# Minibinder variants against a RelE/ParE family toxin

The target was a type II toxin-antitoxin system RelE/ParE family toxin from Chloroflexineae.

Target sequence: MARRGKKQRKHFACGHIGYGQYCHTCAQAHKEAEAKRQWDALFLHDPIDLRCLPHSSFVKKARHILEAIEKGADYRTFDGKFLKETGRKFLSIPLGRDWRILFRLSDASHGNVSTLIPVRCCSHETYNNFISKLR

Starting binder sequence: QSILAKIFRAINKKIYKSNLSEDEQTELYVKLYKVIGKKNEEELEKLLEKLEKSNPEEIKELLEKLAQ

Here is the predicted structure of the unmutated complex.
């Protein structure tokens, strides 16, 4: 391991204290900020925020469902169920056991058919909390 | 597109750009649900106009006021 300055501390211009030729605290913060920007960019064009999902396979499945529903696919193909507690105004589509995609039913207007508007992708726990507060 | 579709899309876009916690997002959607249930179509169009001009903090305050 290369040791710099025999462990003499430096006061960097940013205000941090450390060792070496540059502030490692600032370098780490910059690296983390760049990684976050790159991560966020992968989700920029989704109709709802999918960053809660734990794996790329769930993200891909969610995107498939969202696209299919937008194009008028039957929600029952995806095991979707209207929620009686909301007067059947909300529909839930499962992503495995622990995740849900929530949709709002929009009434037809000007002769248009009813549509399902994506609202939120969340954990089953968050979903239950949301539904309990709509009663 | 219906007025409800436009409202939810506007809110989703604002929340996506925000740093709201999961609990803060939940409360915001709960308040939105309560507010839209009280409004006729004309009032919803006015709501959409306000939402489109507002940042996430302003939206939170607006919905809190309207939900009472």
């Amino acid at each position: 391991m290369a040791r710099r300055g025999k462990k003499q501390r430096k006061h960097f211009a940013c205000g941090h204290i450390g060792y070496g030729q540059y502030c490692h605290t600032c370098a780490q913060a910059h690296k983390e900020a760049e990684a976050k920007r790159q991560w966020d960019a992968l989700f920029l064009h989704d109709p709802i925020d999918l960053r809660c999902l734990p794996h790329s396979s769930f993200v891909k499945k969610a995107r498939h469902i969202l696209e299919a529903i937008e194009k008028g696919a039957d929600y029952r193909t995806f095991d979707g169920k209207f929620l009686k507690e909301t007067g059947r105004k909300f529909l839930s589509i499962p992503l495995g056991r622990d995740w849900r995609i929530l949709f709002r039913l929009s009434d037809a207007s000007h002769g248009n058919v009813s549509t399902l508007i994506p609202v939120r992708c969340c954990s089953h726990e968050t979903y239950n909390n949301f539904i309990s507060k709509l009663r | 597109q219906s007025i409800l579709a436009k409202i939810f899309r506007a809110i989703n876009k604002k929340i996506y750009k925000s740093n709201l916690s999961e609990d803060e997002q939940t409360e915001l959607y709960v308040k939105l649900y309560k507010v839209i249930g009280k409004k006729n179509e004309e009032e919803l169009e006015k709501l959409l106009e306000k939402l489109e001009k507002s940042n996430p903090e302003e939206i939170k305050e607006l919905l809190e006021k309207l939900a009472q």

All structures and binding outcomes here were computed, and none was tested experimentally.

## 1. Leu4Arg/Ala5Ser/Tyr33Phe

In the binder's first helix, Leu4 grazed target Arg104, Ser106 and Ile117, and Ala5 packed against Ile117. In its second helix, Tyr33 rested on target Phe90 and Leu134. Compared with the starting design, Leu4Arg/Ala5Ser/Tyr33Phe produced looser predicted binding. The variant could not be placed reliably on the target, so no single substitution could be blamed.

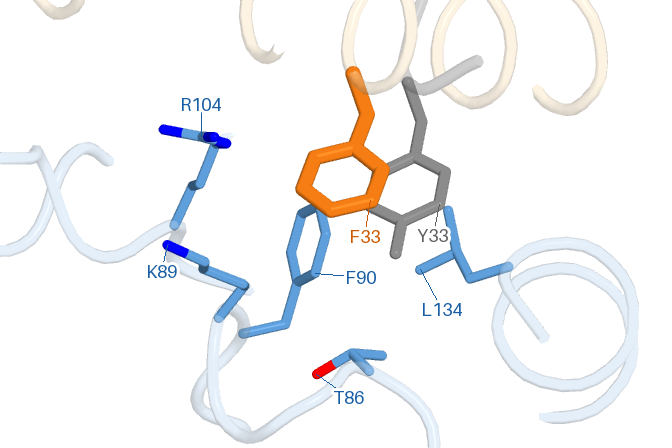
Tyr33Phe near target Phe90, Arg104 and Leu134, with the old side chain gray, the new one orange and target residues blue. Throughout, dashed lines are the polar contacts of just the one model drawn; some don't hold up in repeat predictions, and the text doesn't count them.

## 2. Glu22Arg

Binder Glu22, in the second helix, hydrogen-bonded to and packed against target Thr126, while its backbone bonded to Arg120. The Glu22Arg variant was predicted to associate less readily than the current lead, still the starting design. Only the backbone bond survived. Arginine cannot accept a hydrogen bond as a carboxylate does, and its positive charge was probably unwelcome near target Arg120.

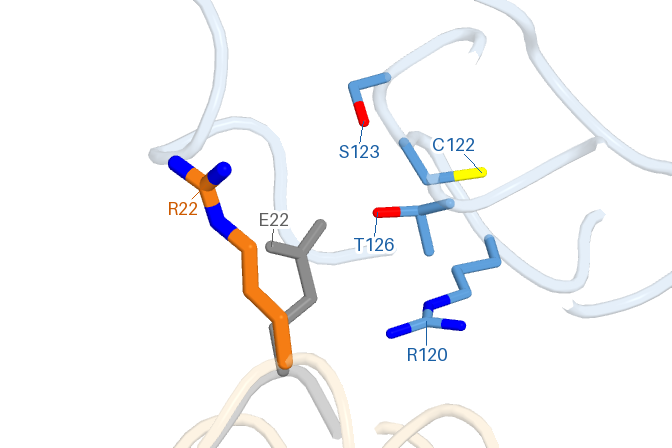
Glu22Arg beside target Arg120, Ser123 and Thr126.

## 3. Tyr29Ile

Binder Tyr29 lay in the second helix against target Val119, Arg120 and Phe130. Once Tyr29Ile was introduced, the binder was expected to be neither tighter nor weaker, and the lead stayed unchanged. Isoleucine reached the same residues, suggesting that hydrophobic bulk mattered more here than the ring or hydroxyl.

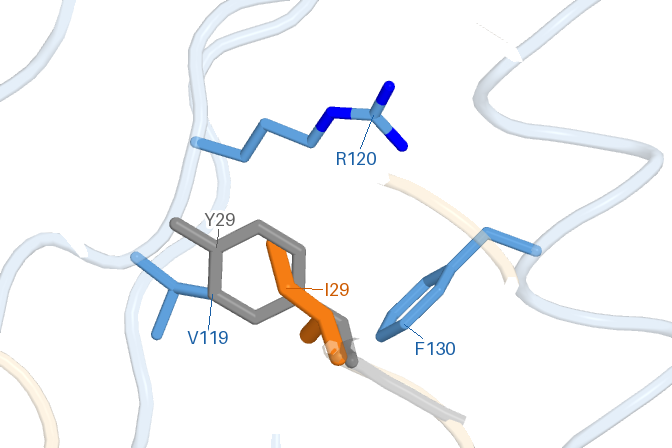
Tyr29Ile with target Val119, Arg120 and Phe130.

## 4. Tyr16Ala

Binder Tyr16, in the first helix, packed against target Leu44, Asp49 and Arg51. It hydrogen-bonded to the backbone of target Asp40 and, through its own backbone, to Arg51. The Tyr16Ala variant bound more strongly in the prediction and became the current lead.

Alanine kept only the backbone bond, but binder Ile15 and Ser18 gained backbone bonds to target Arg51, and binder Lys17 settled against target Leu44. Removing tyrosine may have let this stretch sit more favorably against the target.

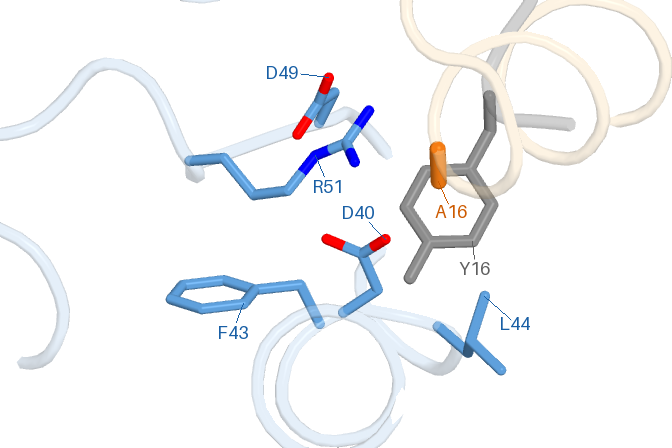
Tyr16Ala near target Asp40, Leu44, Asp49 and Arg51.

## 5. Thr26Trp

Binder Thr26, in the second helix, hydrogen-bonded to target Arg120 and packed against Phe130. With Thr26Trp, predicted binding was greatly diminished, and no dependable bound arrangement emerged. The large indole probably could not fit where threonine had, nor replace its hydroxyl as a partner for the arginine.

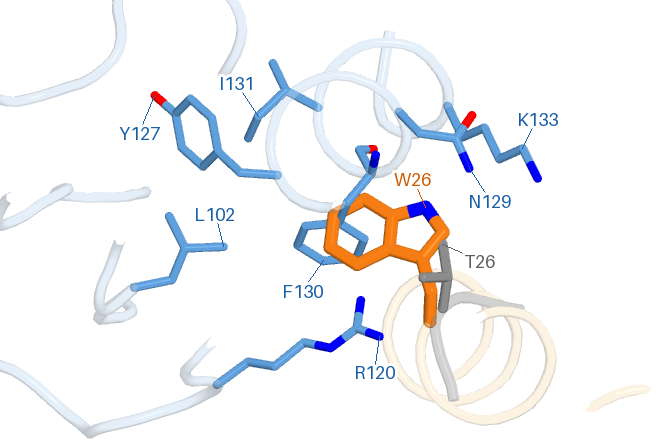
Thr26Trp laid onto the earlier design's pose, near target Arg120, Phe130 and Lys133.

## 6. Glu22Leu/Gln25Asn/Val30Ile

These positions all lay in the binder's second helix. Glu22 bonded to target Arg120 and Thr126, Gln25 brushed Asp49 and Arg120, and Val30 packed against Phe130 and Lys133. With Glu22Leu/Gln25Asn/Val30Ile installed, the binder was predicted to be far inferior to the current lead. Its position on the target was uncertain. Leucine could not hydrogen-bond to target Thr126, a plausible cost given Glu22Arg, but the other substitutions may also have contributed.

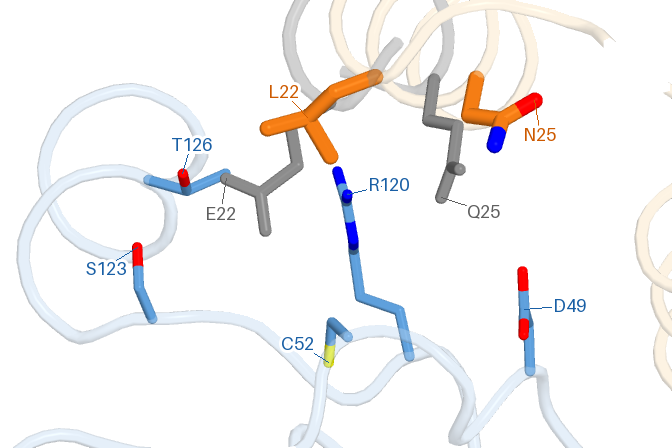
Glu22Leu and Gln25Asn near target Asp49, Arg120 and Thr126.

## 7. Gln25Tyr

Binder Gln25 made only glancing contact with target Asp49 and Arg120. Compared with the current lead, Gln25Tyr produced much looser modelled binding. Tyrosine packed against target Arg120, which did not itself explain the decline. A rigid ring may have been a poor fit between these oppositely charged target residues.

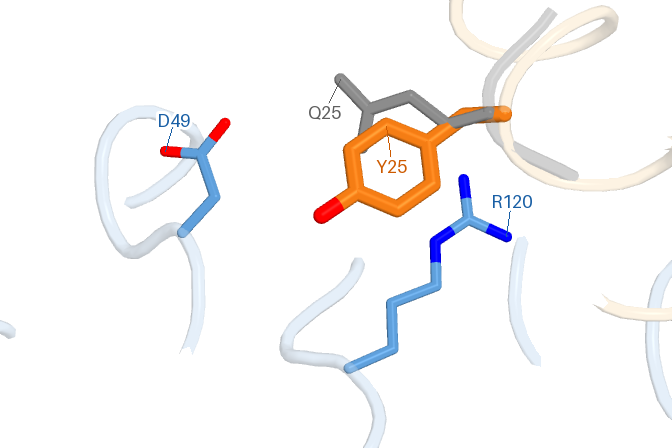
Gln25Tyr with target Asp49 and Arg120.

## 8. Gln25Lys/Tyr29Ala/Val30Ala

Binder Gln25 lay near target Asp49 and Arg120, and binder Val30 rested on target Phe130 and Lys133. Binder Tyr29 packed against target Val119, Arg120 and Phe130 and bonded to the Val119 backbone. The Gln25Lys/Tyr29Ala/Val30Ala variant was predicted to associate far less readily than the current lead.

Binder Lys25 formed a salt bridge with target Asp49 but approached the positive Arg51. Binder Ala29 retained only target Phe130, while Ala30 kept valine's partners. Elsewhere, binder Glu22 traded its bond to target Thr126 for a salt bridge with Arg120, and binder Tyr33 reached target Arg104. Reduced packing and charge repulsion were both plausible causes.

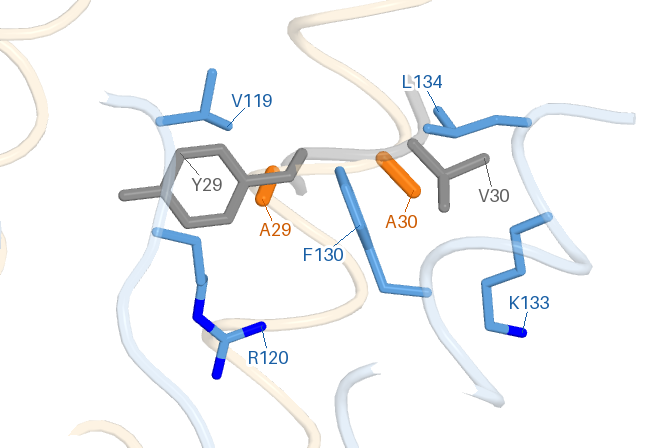
Tyr29Ala and Val30Ala with target Val119, Arg120, Phe130 and Lys133.

## 9. Ala16Phe

Binder Ala16 contacted the target only through its backbone bond to Arg51. Once Ala16Phe was introduced, the design became a tighter binder in the prediction and took over as the current lead.

Phenylalanine kept that bond and packed against target Asp40, Phe43, Leu44, Asp49 and Arg51. Binder Asn12 left target Ile48 and bonded to the Val119 backbone, while the contacts gained earlier by binder Ile15 and Lys17 disappeared. Since alanine had outperformed tyrosine, the site apparently welcomed nonpolar bulk, and the hydroxyl or the placement it imposed may have been the drawback.

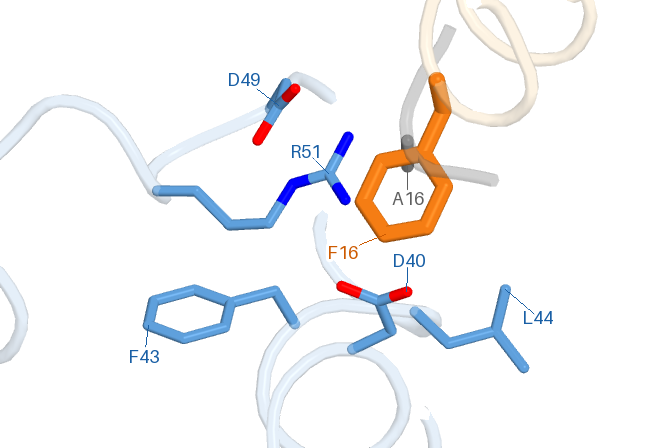
Ala16Phe with target Asp40, Phe43, Leu44, Asp49 and Arg51.

## 10. Leu4Val

Binder Leu4 lightly touched target Arg104 and Ile117. The Leu4Val variant was computed to bind more weakly than the current lead. Valine packed against target Ile117 alone, so the contacts offered little explanation. Its shorter reach toward target Arg104, or its lower helix propensity, may have mattered.

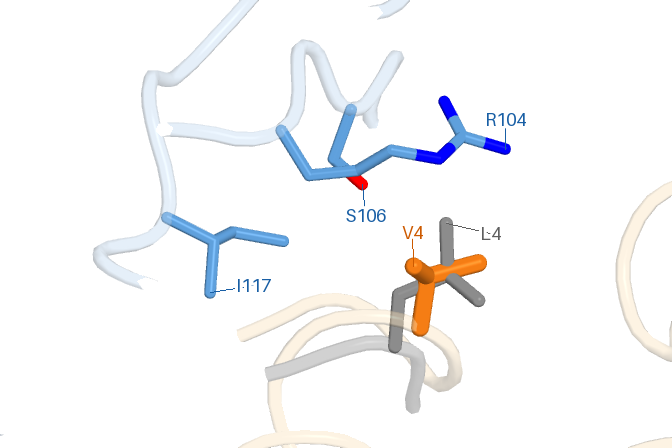
Leu4Val near target Arg104, Ser106 and Ile117.

## 11. Phe8Lys

Binder Phe8, in the first helix, packed against target Arg104, Ile117 and Val119. With Phe8Lys, predicted binding was sharply diminished, and the binder found no convincing position on the target. Lysine would have brought a positive charge onto a largely hydrophobic patch beside an arginine, probably costing both desolvation and repulsion.

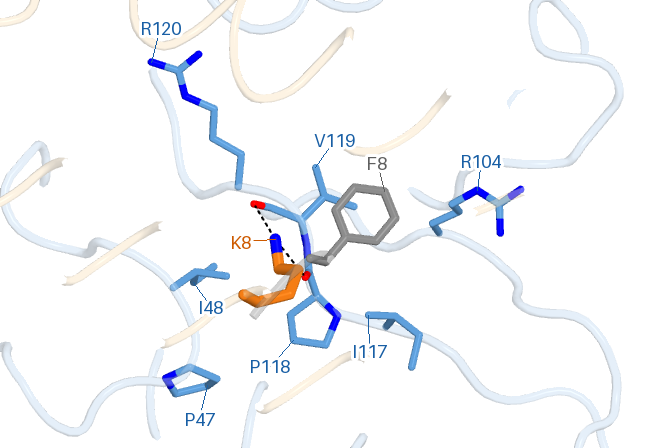
Phe8Lys near target Arg104, Ile117 and Val119.

## 12. Lys13Arg/Phe16Ile/Tyr33Phe

Binder Lys13, in the first helix, had no persistent target contact. Binder Phe16 lay against target Asp40, Phe43, Leu44, Asp49 and Arg51, and binder Tyr33 against target Phe90 and Leu134. With Lys13Arg/Phe16Ile/Tyr33Phe installed, the binder was predicted to be superior, and all three substitutions were carried forward.

Binder Arg13 also lacked a steady partner. Binder Ile16 packed against target Leu44, Ile48 and Asp49, and the backbones of binder Ile15, Ile16 and Ser18 all bonded to target Arg51. Binder Phe33 added target Val119 and Phe130 to tyrosine's partners, and binder Asn12 regained target Ile48. Better nonpolar fit was a likely reason, though no substitution could be credited alone.

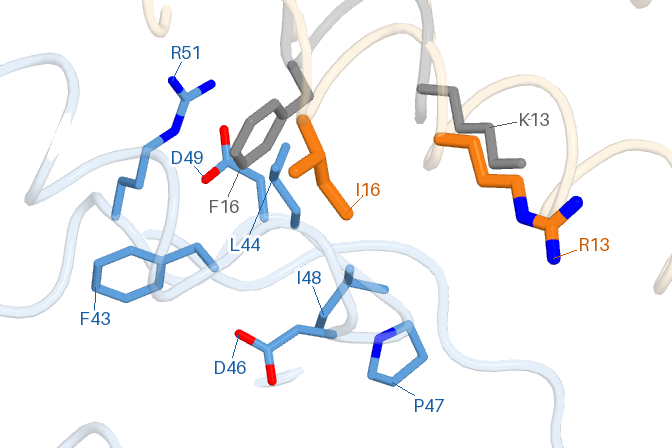
Phe16Ile and Lys13Arg with target Leu44, Ile48, Asp49 and Arg51.

## 13. Gln25Glu

In the current lead, binder Gln25 hydrogen-bonded to target Asp49. Gln25Glu produced much looser predicted binding. Glutamate formed a salt bridge with target Arg120 but sat close to the negative Asp49. Binder Ile16 shifted from target Ile48 to Phe43, and binder Asn12 and Tyr29 lost their bonds to the target Val119 backbone. Replacing an amide that could donate a hydrogen bond with a repelling carboxylate probably outweighed the salt bridge.

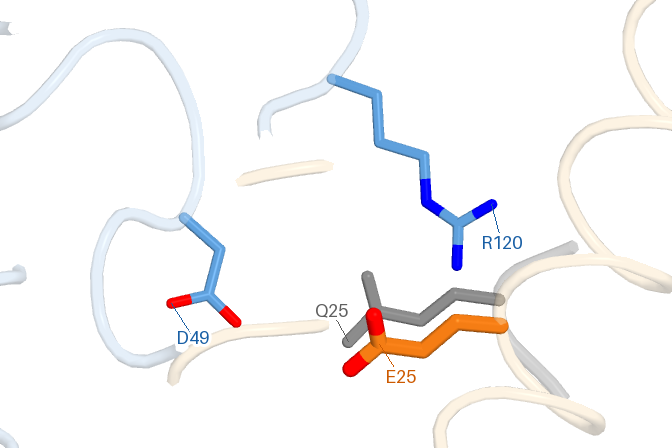
Gln25Glu with target Asp49 and Arg120.

## 14. Phe8Ile

Binder Phe8 now rested on target Ile117 and Val119. The Phe8Ile variant was predicted to associate more readily and became the current lead.

Isoleucine kept both partners and also packed against target Arg104. Binder Ser2 gained a hydrogen bond to target Ser106, binder Leu4 packed against target Arg104, and binder Arg9 formed a salt bridge with target Glu70. Binder Asn12 lost its contacts with target Ile48 and Val119, and binder Glu41 its bond to target His110. A smaller side chain that was still hydrophobic may have seated the start of the helix better.

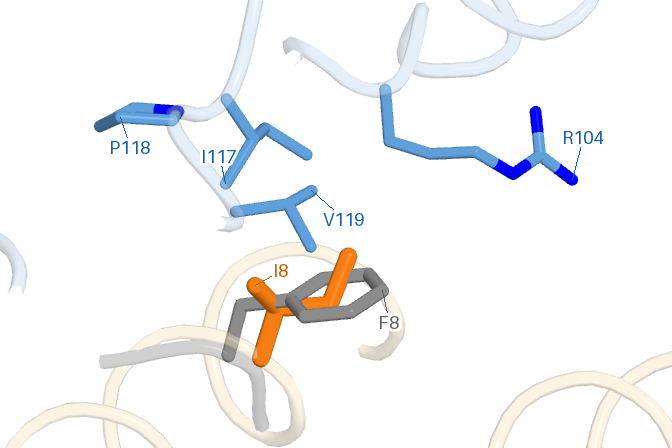
Phe8Ile with target Arg104, Ile117 and Val119.

## 15. Ile15Gln/Ser18Trp/Phe33Leu

Binder Ile15 and Ser18, the latter in the loop between the helices, made backbone bonds to target Arg51. Binder Phe33 packed against target Phe90, Arg104, Val119, Phe130 and Leu134. Once Ile15Gln/Ser18Trp/Phe33Leu was introduced, the design became a weaker predicted binder than the current lead.

Both backbone bonds disappeared: binder Gln15 bonded to target Asp49 instead, and Trp18 had no steady partner. Binder Leu33, Leu4 and Ile8 all lost target Arg104, and binder Ser2 lost target Ser106. New contacts from binder Leu4 to target Ile117, and from binder Asn12 to target Asp46 and Ile48, apparently did not compensate. The individual effects could not be separated.

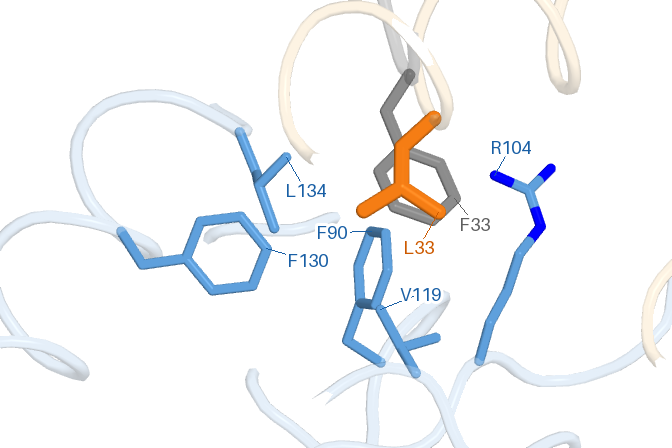
Phe33Leu with target Phe90, Arg104, Val119, Phe130 and Leu134.

## 16. Leu4Glu/Ile8Leu/Arg9Lys

Binder Leu4 packed against target Arg104 and Ser106, and binder Ile8 against target Arg104, Ile117 and Val119. Binder Arg9 touched target Ile117 and formed a salt bridge with Glu70. The Leu4Glu/Ile8Leu/Arg9Lys variant was predicted to bind about as strongly as the current lead, which was retained.

Binder Glu4 packed against target Arg104 and formed a salt bridge with it, Leu8 kept isoleucine's partners, and Lys9 made no lasting contact. The new salt bridge may have offset the lost one.

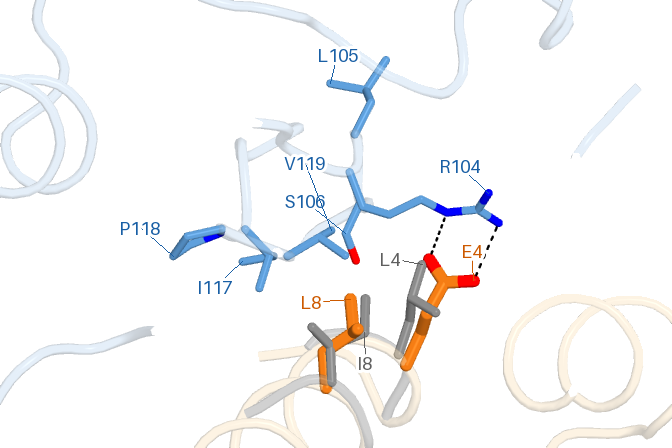
Ile8Leu and Leu4Glu near target Arg104, Ser106, Ile117 and Val119.

## Final design and target preferences

The best design was variant 14, which carried Phe8Ile/Lys13Arg/Tyr16Ile/Tyr33Phe relative to the start. It was predicted to bind far better than the starting design, with a confidently modelled interface.

Final binder sequence: QSILAKIIRAINRKIIKSNLSEDEQTELYVKLFKVIGKKNEEELEKLLEKLEKSNPEEIKELLEKLAQ

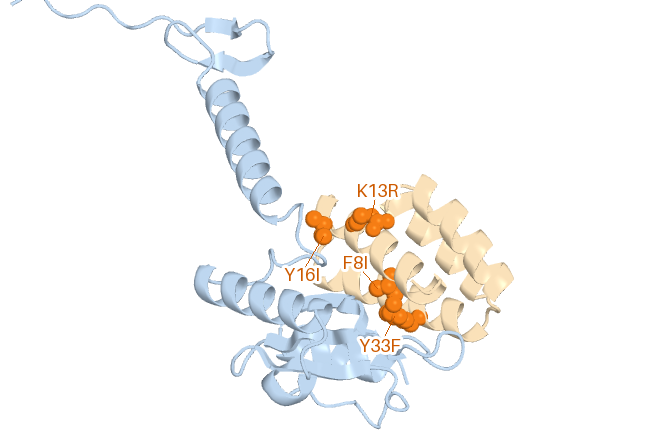
The final complex, with the target pale blue, the binder pale orange and side chains that differ from the start as orange spheres.

The predictions favored nonpolar side chains at the main packing positions: isoleucine at binder position 8 against target Arg104, Ile117 and Val119, and isoleucine or phenylalanine at position 16 against target Leu44 and its neighbors. Tyrosine or isoleucine served at binder position 29, against target Val119, Arg120 and Phe130. The best design had phenylalanine at position 33, facing target Phe90 and Leu134, although that substitution was never tried alone.

Around this packing, the predictions favored keeping binder Glu22 for target Thr126, neutral Gln25 for target Asp49 and small, polar Thr26 for target Arg120, along with the backbone bonds to target Arg51. They disfavored valine at binder position 4, lysine at 8, tyrosine at 16, arginine at 22, tyrosine or glutamate at 25 and tryptophan at 26. Both charges tried at position 25 gained a salt bridge but met a like charge, and the predictions favored the neutral amide over either variant.